# Reshaping a minibinder for GTP pyrophosphokinase

The target is GTP pyrophosphokinase from Enterococcaceae, possibly just one domain of it.

Target sequence: MRVICSYSDDIYTLIDSLSHHPDIKILKIKNYLEHPKPSGYRSVHVLIEVPVYFLKETKQMTVEIQFRTIAMDFWASLEHSLRYKNDWKSPELSEKLQTIADNINDLENDMLTIRKAIDRLDD

Starting binder: MSDEEIREIVKEVIKKKLKEYGKSPAARKLFKEALEAADKAKTLDEILKGFMRAIRVVILVSQ

Here is the predicted structure of the unmutated complex.
């Protein structure tokens, strides 16, 4: 399951809100925003346990939620399309995709800094 | 994989995002400019700059 956010701090806000839901148990968090995959892949993966209510029983189900920014999801779409069409042994292409992912991260951090500065002025 | 194959994949992914996030005439124009940049690009680096241009539009319209 994928959840797409406008800003990276929205991801942490949603995970915090999820952690306070009475029926949800967080089993594991993999923070690829702090620790990106070698490819440059950035997201936060959250493994949760949720109840599913049947007429006479309740079953606990495990769900993985992948939280991404819109831009990181866009990057992942390109990377997936290139990988699926296949020729994956190009170190040059892989390095360029990693550079793009890093540039996206830098741009999103700059936009978040600007957003926070504007919010302080409006106070 | 050739630069032409990469170009076509990049264009296809930008077109998909244009459909999803091209809600205003201004956003649609900016996405179309990114698409044109990828189409006219002569190197892999220029193709990927076109993609990054579309990424900037997505970030702008998502604020």
């Amino acid at each position: 399951m994928r959840v797409i956010c406008s800003y990276s701090d929205d991801i942490y806000t949603l995970i915090d809100s999820l952690s306070h839901h009475p029926d949800i148990k967080i089993l594991k968090i993999k923070n690829y925003l702090e620790h990106p995959k070698p490819s440059g892949y950035r997201s936060v993966h959250v493994l949760i346990e949720v109840p599913v209510y049947f007429l006479k029983e309740t079953k606990q189900m495990t769900v993985e939620i992948q939280f991404r920014t819109i831009a990181m999801d866009f990057w992942a779409s390109l990377e997936h399309s290139l990988r699926y069409k296949n020729d994956w042994k190009s170190p040059e292409l892989s390095e360029k995709l990693q550079t793009i992912a890093d540039n996206i991260n830098d741009l999103e951090n700059d936009m978040l800094t600007i957003r926070k500065a504007i919010d302080r002025l409006d106070d | 994989m050739s630069d032409e194959e990469i170009r076509e994949i990049v264009k296809e992914v930008i077109k998909k995002k244009l459909k999803e996030y091209g809600k205003s005439p201004a956003a649609r124009k900016l996405f179309k400019e990114a698409l044109e940049a990828a189409d006219k690009a002569k190197t892999l680096d220029e193709i990927l700059k076109g993609f990054m241009r579309a990424i900037r539009v997505v970030i702008l319209v998502s604020q």

Every structure and binding change here comes from a model's prediction for each variant, and none is measured.

## Beside the target's F74 and K96

With I14K+D45Q, the binder is predicted to bind less readily than the starting design, our first template. The binder's I14, on helix 1, only grazes the target's F74, while D45, on helix 3, forms a salt bridge with the target's K96. The mutant has no reliable placement on the target. Glutamine lacks the charge for that bridge, and lysine adds a charge near an aromatic ring, so either could be responsible.

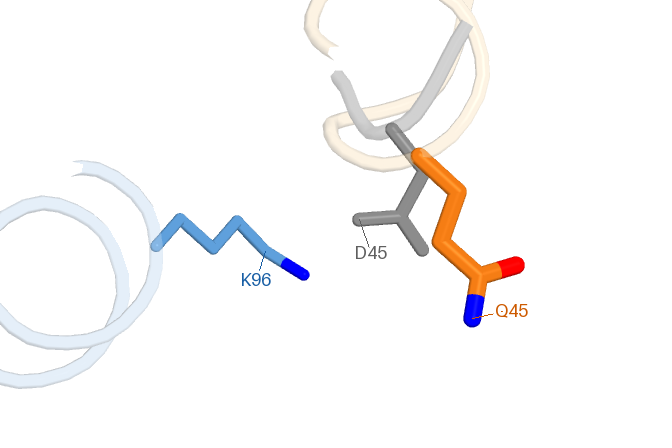
D45Q beside the target's K96, with the mutant laid onto the template's pose; the old side chain is gray, the new one orange and target residues blue. Dashes in these pictures mark polar contacts in a single prediction; the discussion ignores those that don't recur across predictions.

I14R on its own probably impairs predicted binding. Again the model cannot settle on a pose, this time with D45 intact. Since isoleucine hardly reaches the target's F74, the cost may lie in putting a charge where helix 1 needs a hydrophobic side chain for its own packing.

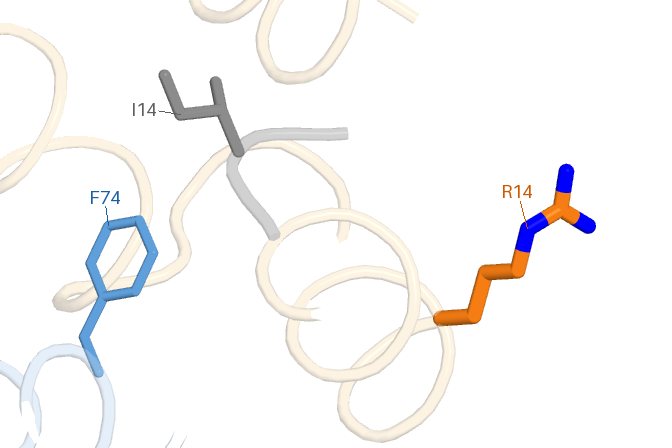
I14R near the target's F74, with the mutant laid onto the template's pose.

Modelled in complex with the target, L44W seems no different as a binder. On helix 3, leucine rests against the target's K96, and tryptophan extends that contact to E92 and L93. Meanwhile the binder's I6 loses touch with the target's L93, so the larger ring may simply trade one contact for another. The template keeps L44.

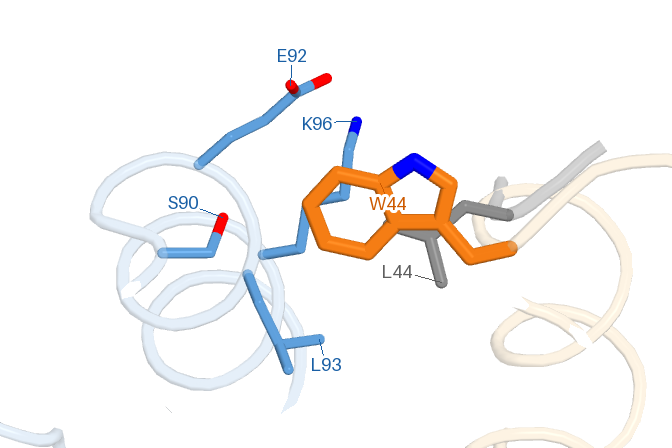
L44W among the target's S90, E92, L93 and K96.

## Behind the interface

In complex with the target, F31Y+R53L is predicted to bind more favorably, and it becomes the template. Neither position, on helices 2 and 3 respectively, touches the target steadily before or after. The pose shifts: the binder's V13 and A54 leave the target's F74, and its S62 loses a backbone hydrogen bond to the target's S6. These losses don't explain the gain, and neither mutation can be credited separately.

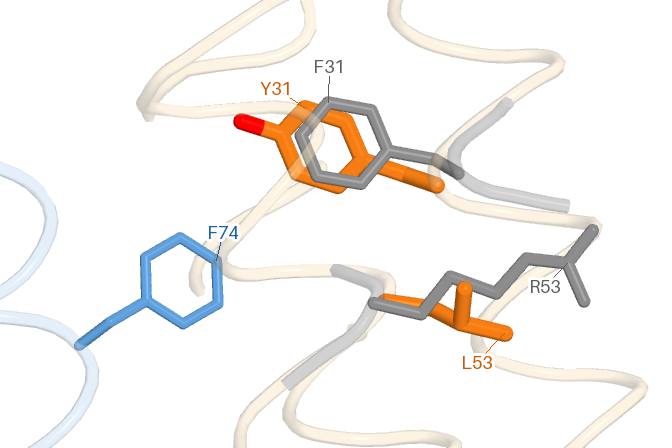
F31Y+R53L, shown with the target's F74.

## Around the target's F74 and L78

Given V10L+F51W, the binder is expected to engage the target less readily. In this template, neither V10 on helix 1 nor F51 on helix 3 holds a steady target contact, though both lay against the target's L78 in the starting design. The mutant has no dependable pose. Both replacements are larger, so crowding is a plausible cause.

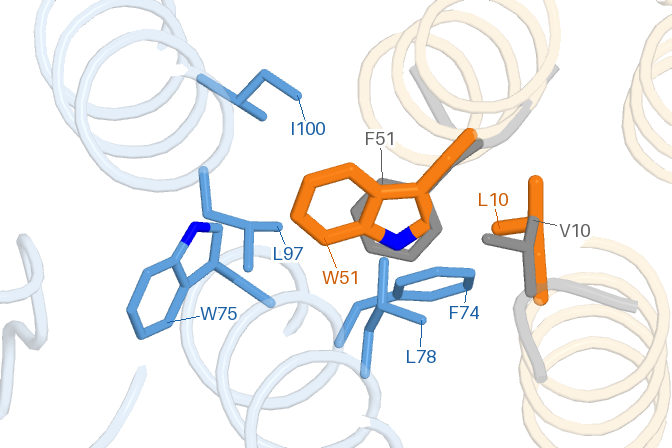
V10L+F51W with the target's F74, W75, L78, L97 and I100.

F51L alone is expected to impair binding severely, and it leaves the model unsure where the binder sits. The template's contacts offer little explanation, but in the starting design this ring nestled among the target's F74, W75, L78 and I100. Leucine is just as hydrophobic, which suggests that size and shape matter here.

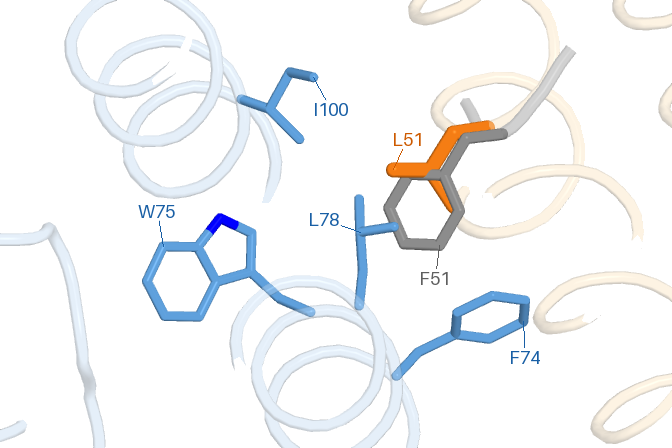
F51L with the target's F74, W75, L78 and I100.

The modelled L18K mutant appears to be a stronger binder and takes over as the template. Position 18, on helix 1, makes no steady target contact as either leucine or lysine. Elsewhere, the binder's V13 and A54 return to the target's F74. The benefit is presumably indirect, perhaps a small change in how the binder's helices sit together.

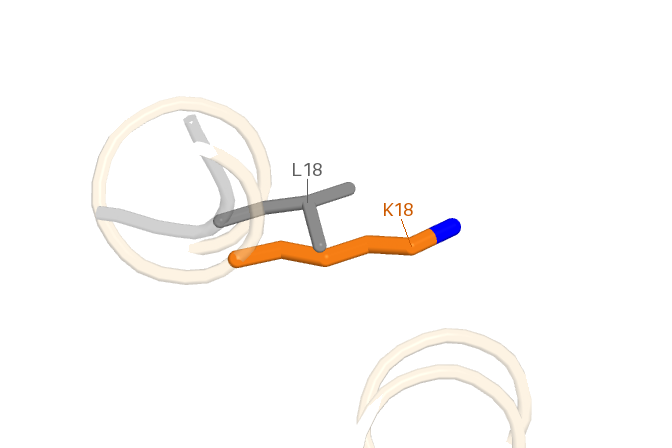
L18K, with no target residue close enough to be drawn.

On this new template, F51L is computed to bind far less favorably. Here the binder's F51 clearly sits against the target's F74, W75, L78 and I100, and with leucine no trustworthy pose emerges. A broad, flat ring can span those side chains in a way that a smaller, branched group probably cannot.

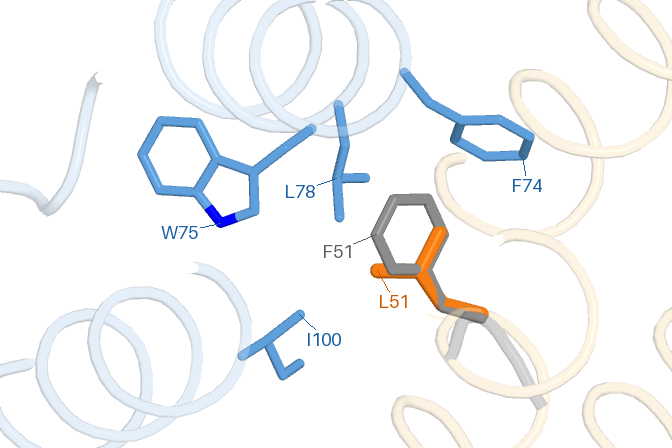
F51L on the L18K template, with the target's F74, W75, L78 and I100.

## The ends of the binding surface

Carrying L44R+R56F, the binder is predicted to bind much less readily. In the template's helix 3, L44 leans on the target's K96 and R56 only brushes the target's L107. The mutant finds no convincing position. Arginine at 44 would put a positive charge beside the target's lysine, a plausible penalty, but R56F could contribute too.

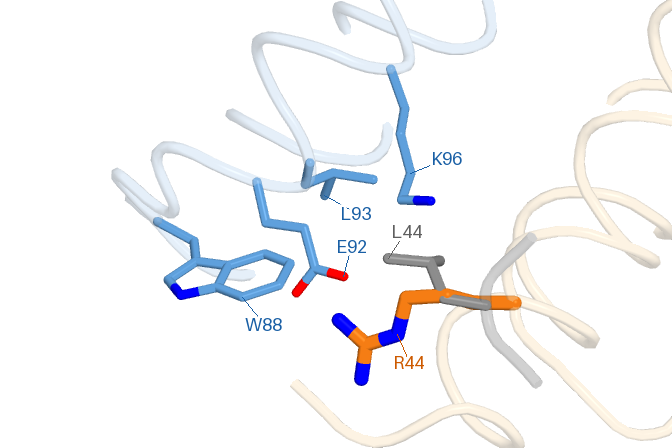
L44R with the target's W88, E92, L93 and K96.

I6V+I9L is expected to weaken binding. Near the start of helix 1, I6 fits against the target's L82 and L93, which the shorter valine scarcely reaches. L9 keeps the contacts I9 had with the target's S81, L82 and K85, while the binder's I55 loses the target's A71. The missing carbon at position 6 is the likelier cause, though the mutations are not tried separately.

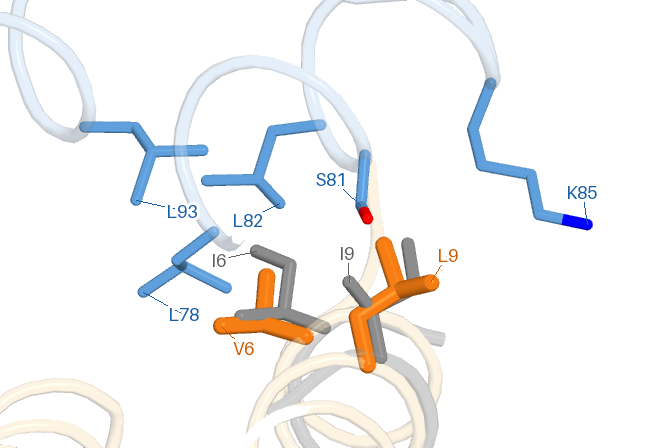
I6V+I9L with the target's L78, S81, L82, K85 and L93.

## Along the target's I70 to S81 stretch

In the modelled complex, V13L+I55V looks like a much stronger binder, and it becomes the template. On helix 1, L13 keeps valine's contacts with the target's S77 and L78 but leaves F74. On helix 3, V55 holds the target's F74 and I104 but gives up A71.

The binder also loses V10's contact with the target's L78, E12's salt bridge to K85 and K17's hydrogen bond to S77. The contacts therefore don't account for the gain. Enlarging one side chain while trimming the other may let the helices seat better.

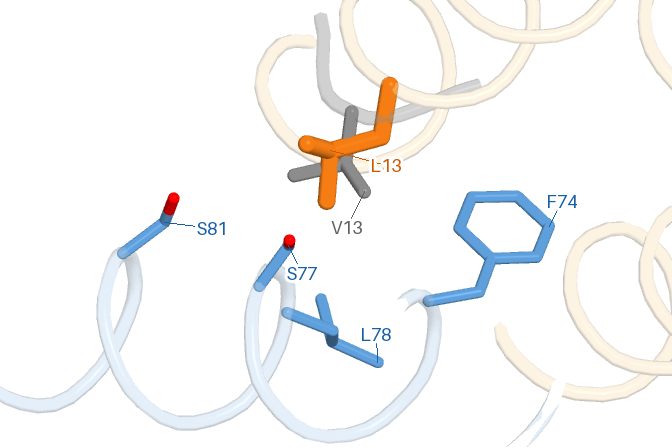
V13L with the target's F74, S77, L78 and S81.

Predictions have Y21H+L44F+F51M binding far less favorably than the template. The binder's H21, on helix 1, stays on the target's I70 as tyrosine did, and F44 adds the target's L93 to K96. M51, however, keeps only the target's F74 and L78, losing W75 and I100. The binder's L13 picks up the target's F74. Given the F51L results, the missing ring is the leading suspect among these mutations.

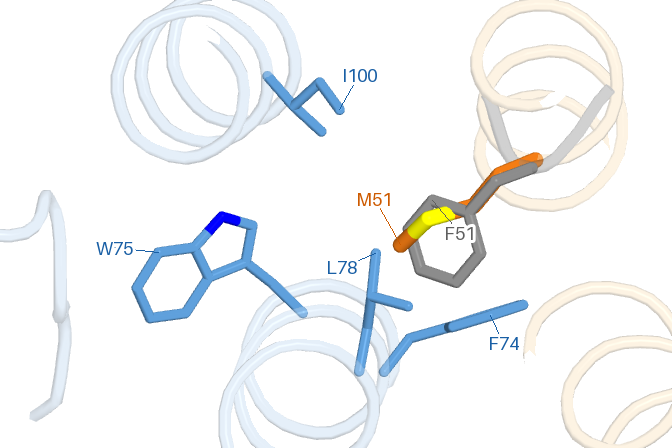
F51M with the target's F74, W75, L78 and I100.

With K17I, the binder is expected to bind far less readily. K17, on helix 1, lies along the target's F74, whereas isoleucine makes no steady target contact and the binder adopts a different pose. Lysine offers a long hydrocarbon stem to the ring and a charged tip that tolerates water. Isoleucine has neither that reach nor that charge, which may explain the loss.

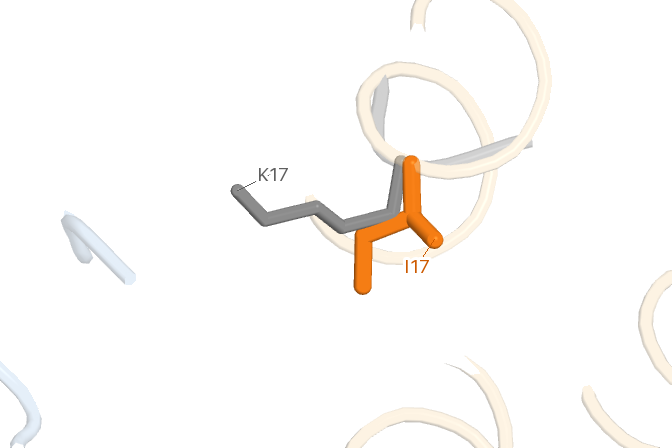
K17I, with the old binder laid onto the new pose and no target residue close enough to be drawn.

D45Q+F51A is predicted to impair binding greatly. The binder's Q45 gives up the salt bridge to the target's K96 and only skims N103, while A51 retains just F74 from the ring's hydrophobic patch. The pose shifts, parting the binder's K17, Y21 and L48 from the target's F74, I70 and K96 respectively. The binder's M1 now meets the target's L93 and K96, and its D3 pairs with K96, but these contacts apparently fail to compensate.

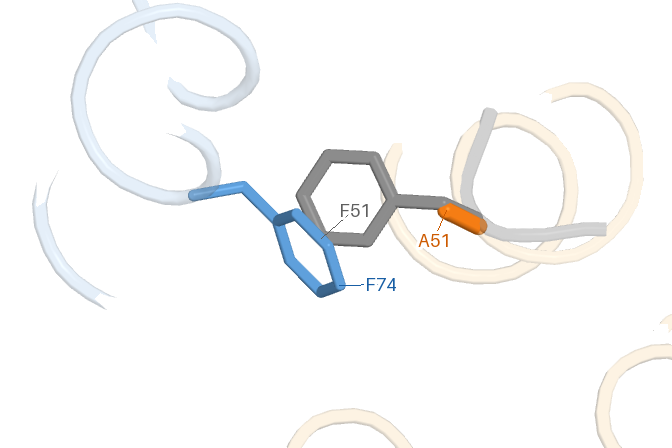
F51A with the target's F74, with the old binder laid onto the new pose.

Modelled with the target, M1I+F51I seems a much weaker binder. At the binder's N-terminus, isoleucine exchanges methionine's contacts with the target's L82 and K85 for N86. Like methionine at position 51, I51 touches the target's F74 and L78 but misses W75 and I100, and the binder's L13 again gains F74. This fits a need for phenylalanine's reach, although M1I may share the cost.

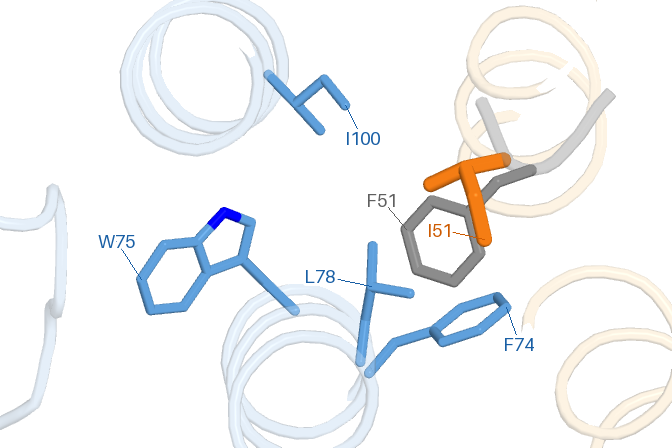
F51I with the target's F74, W75, L78 and I100.

L13Q+K29R+V58T is computed to bind more favorably and is adopted as the template. The binder's Q13 still lies against the target's S77 and L78, and its amide adds hydrogen bonds to S77 and S81. Position 29, on helix 2, has no steady target contact either way. On helix 3, V58 sat against the target's I70, A71 and F74, while T58 only grazes I70 and F74.

Elsewhere, the binder's V10 regains the target's L78, V55 picks up A71, and I59 swaps E108 for M111. Glutamine's pairing with the serines is an appealing explanation, but no mutant isolates it.

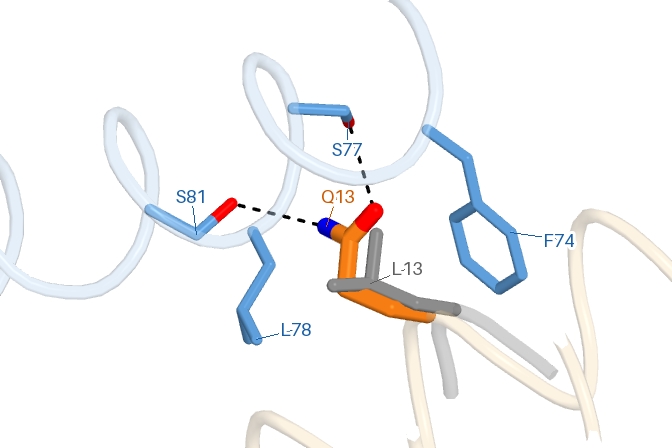
L13Q with the target's F74, S77, L78 and S81.

Given K17L, the binder is predicted to bind much less readily. Its lysine rests on the target's F74, and with leucine the model finds no reliable arrangement. As with K17I, hydrophobicity alone seems insufficient. Lysine's charge may also suit the target's nearby D73, with which it formed a salt bridge in the starting design.

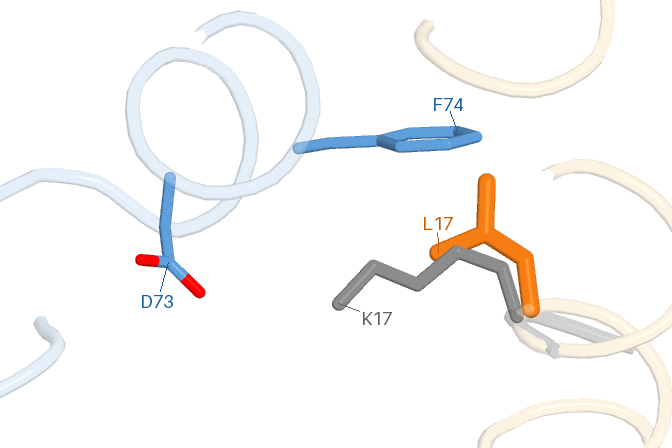
K17L near the target's D73 and F74, with the mutant laid onto the template's pose.

## What the target wants

The best design carries V13Q+L18K+K29R+F31Y+R53L+I55V+V58T relative to the start. It is predicted to bind far better, and the model is confident in its interface.

Final binder: MSDEEIREIVKEQIKKKKKEYGKSPAARRLYKEALEAADKAKTLDEILKGFMLAVRVTILVSQ

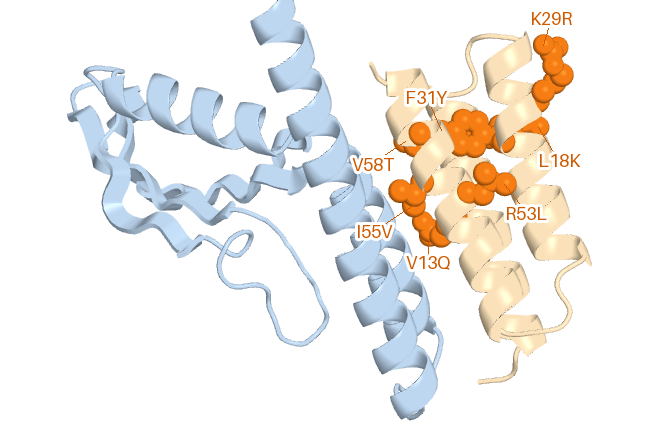
The whole final complex, with the target pale blue, the binder pale orange and side chains that differ from the start as orange spheres.

The predictions favor a mostly hydrophobic face built from binder helices 1 and 3, with phenylalanine at position 51 spanning the target's F74, W75, L78 and I100. Around it, the binder's L48, M52, A54, V55 and I59 cover the target's I100, I104, F74, A71 and L107. On helix 1, I6 and I9 meet the target's L82, V10 meets L78 and Y21 meets I70.

The favored polar residues have specific partners. The binder's K17 lays its stem on the target's F74, Q13 hydrogen bonds to S77 and S81, and D45 pairs with K96, though only lysine's value is tested in isolation. Position 44 accepts leucine or tryptophan, and positions without steady contact can matter too, as L18K shows.

The predictions argue most strongly against replacing F51 or putting a branched hydrophobic residue at 17, and also against a positive charge at 14. On weaker evidence from combined mutations, they discourage shortening I6, neutralizing D45 and placing arginine at 44 beside the target's K96.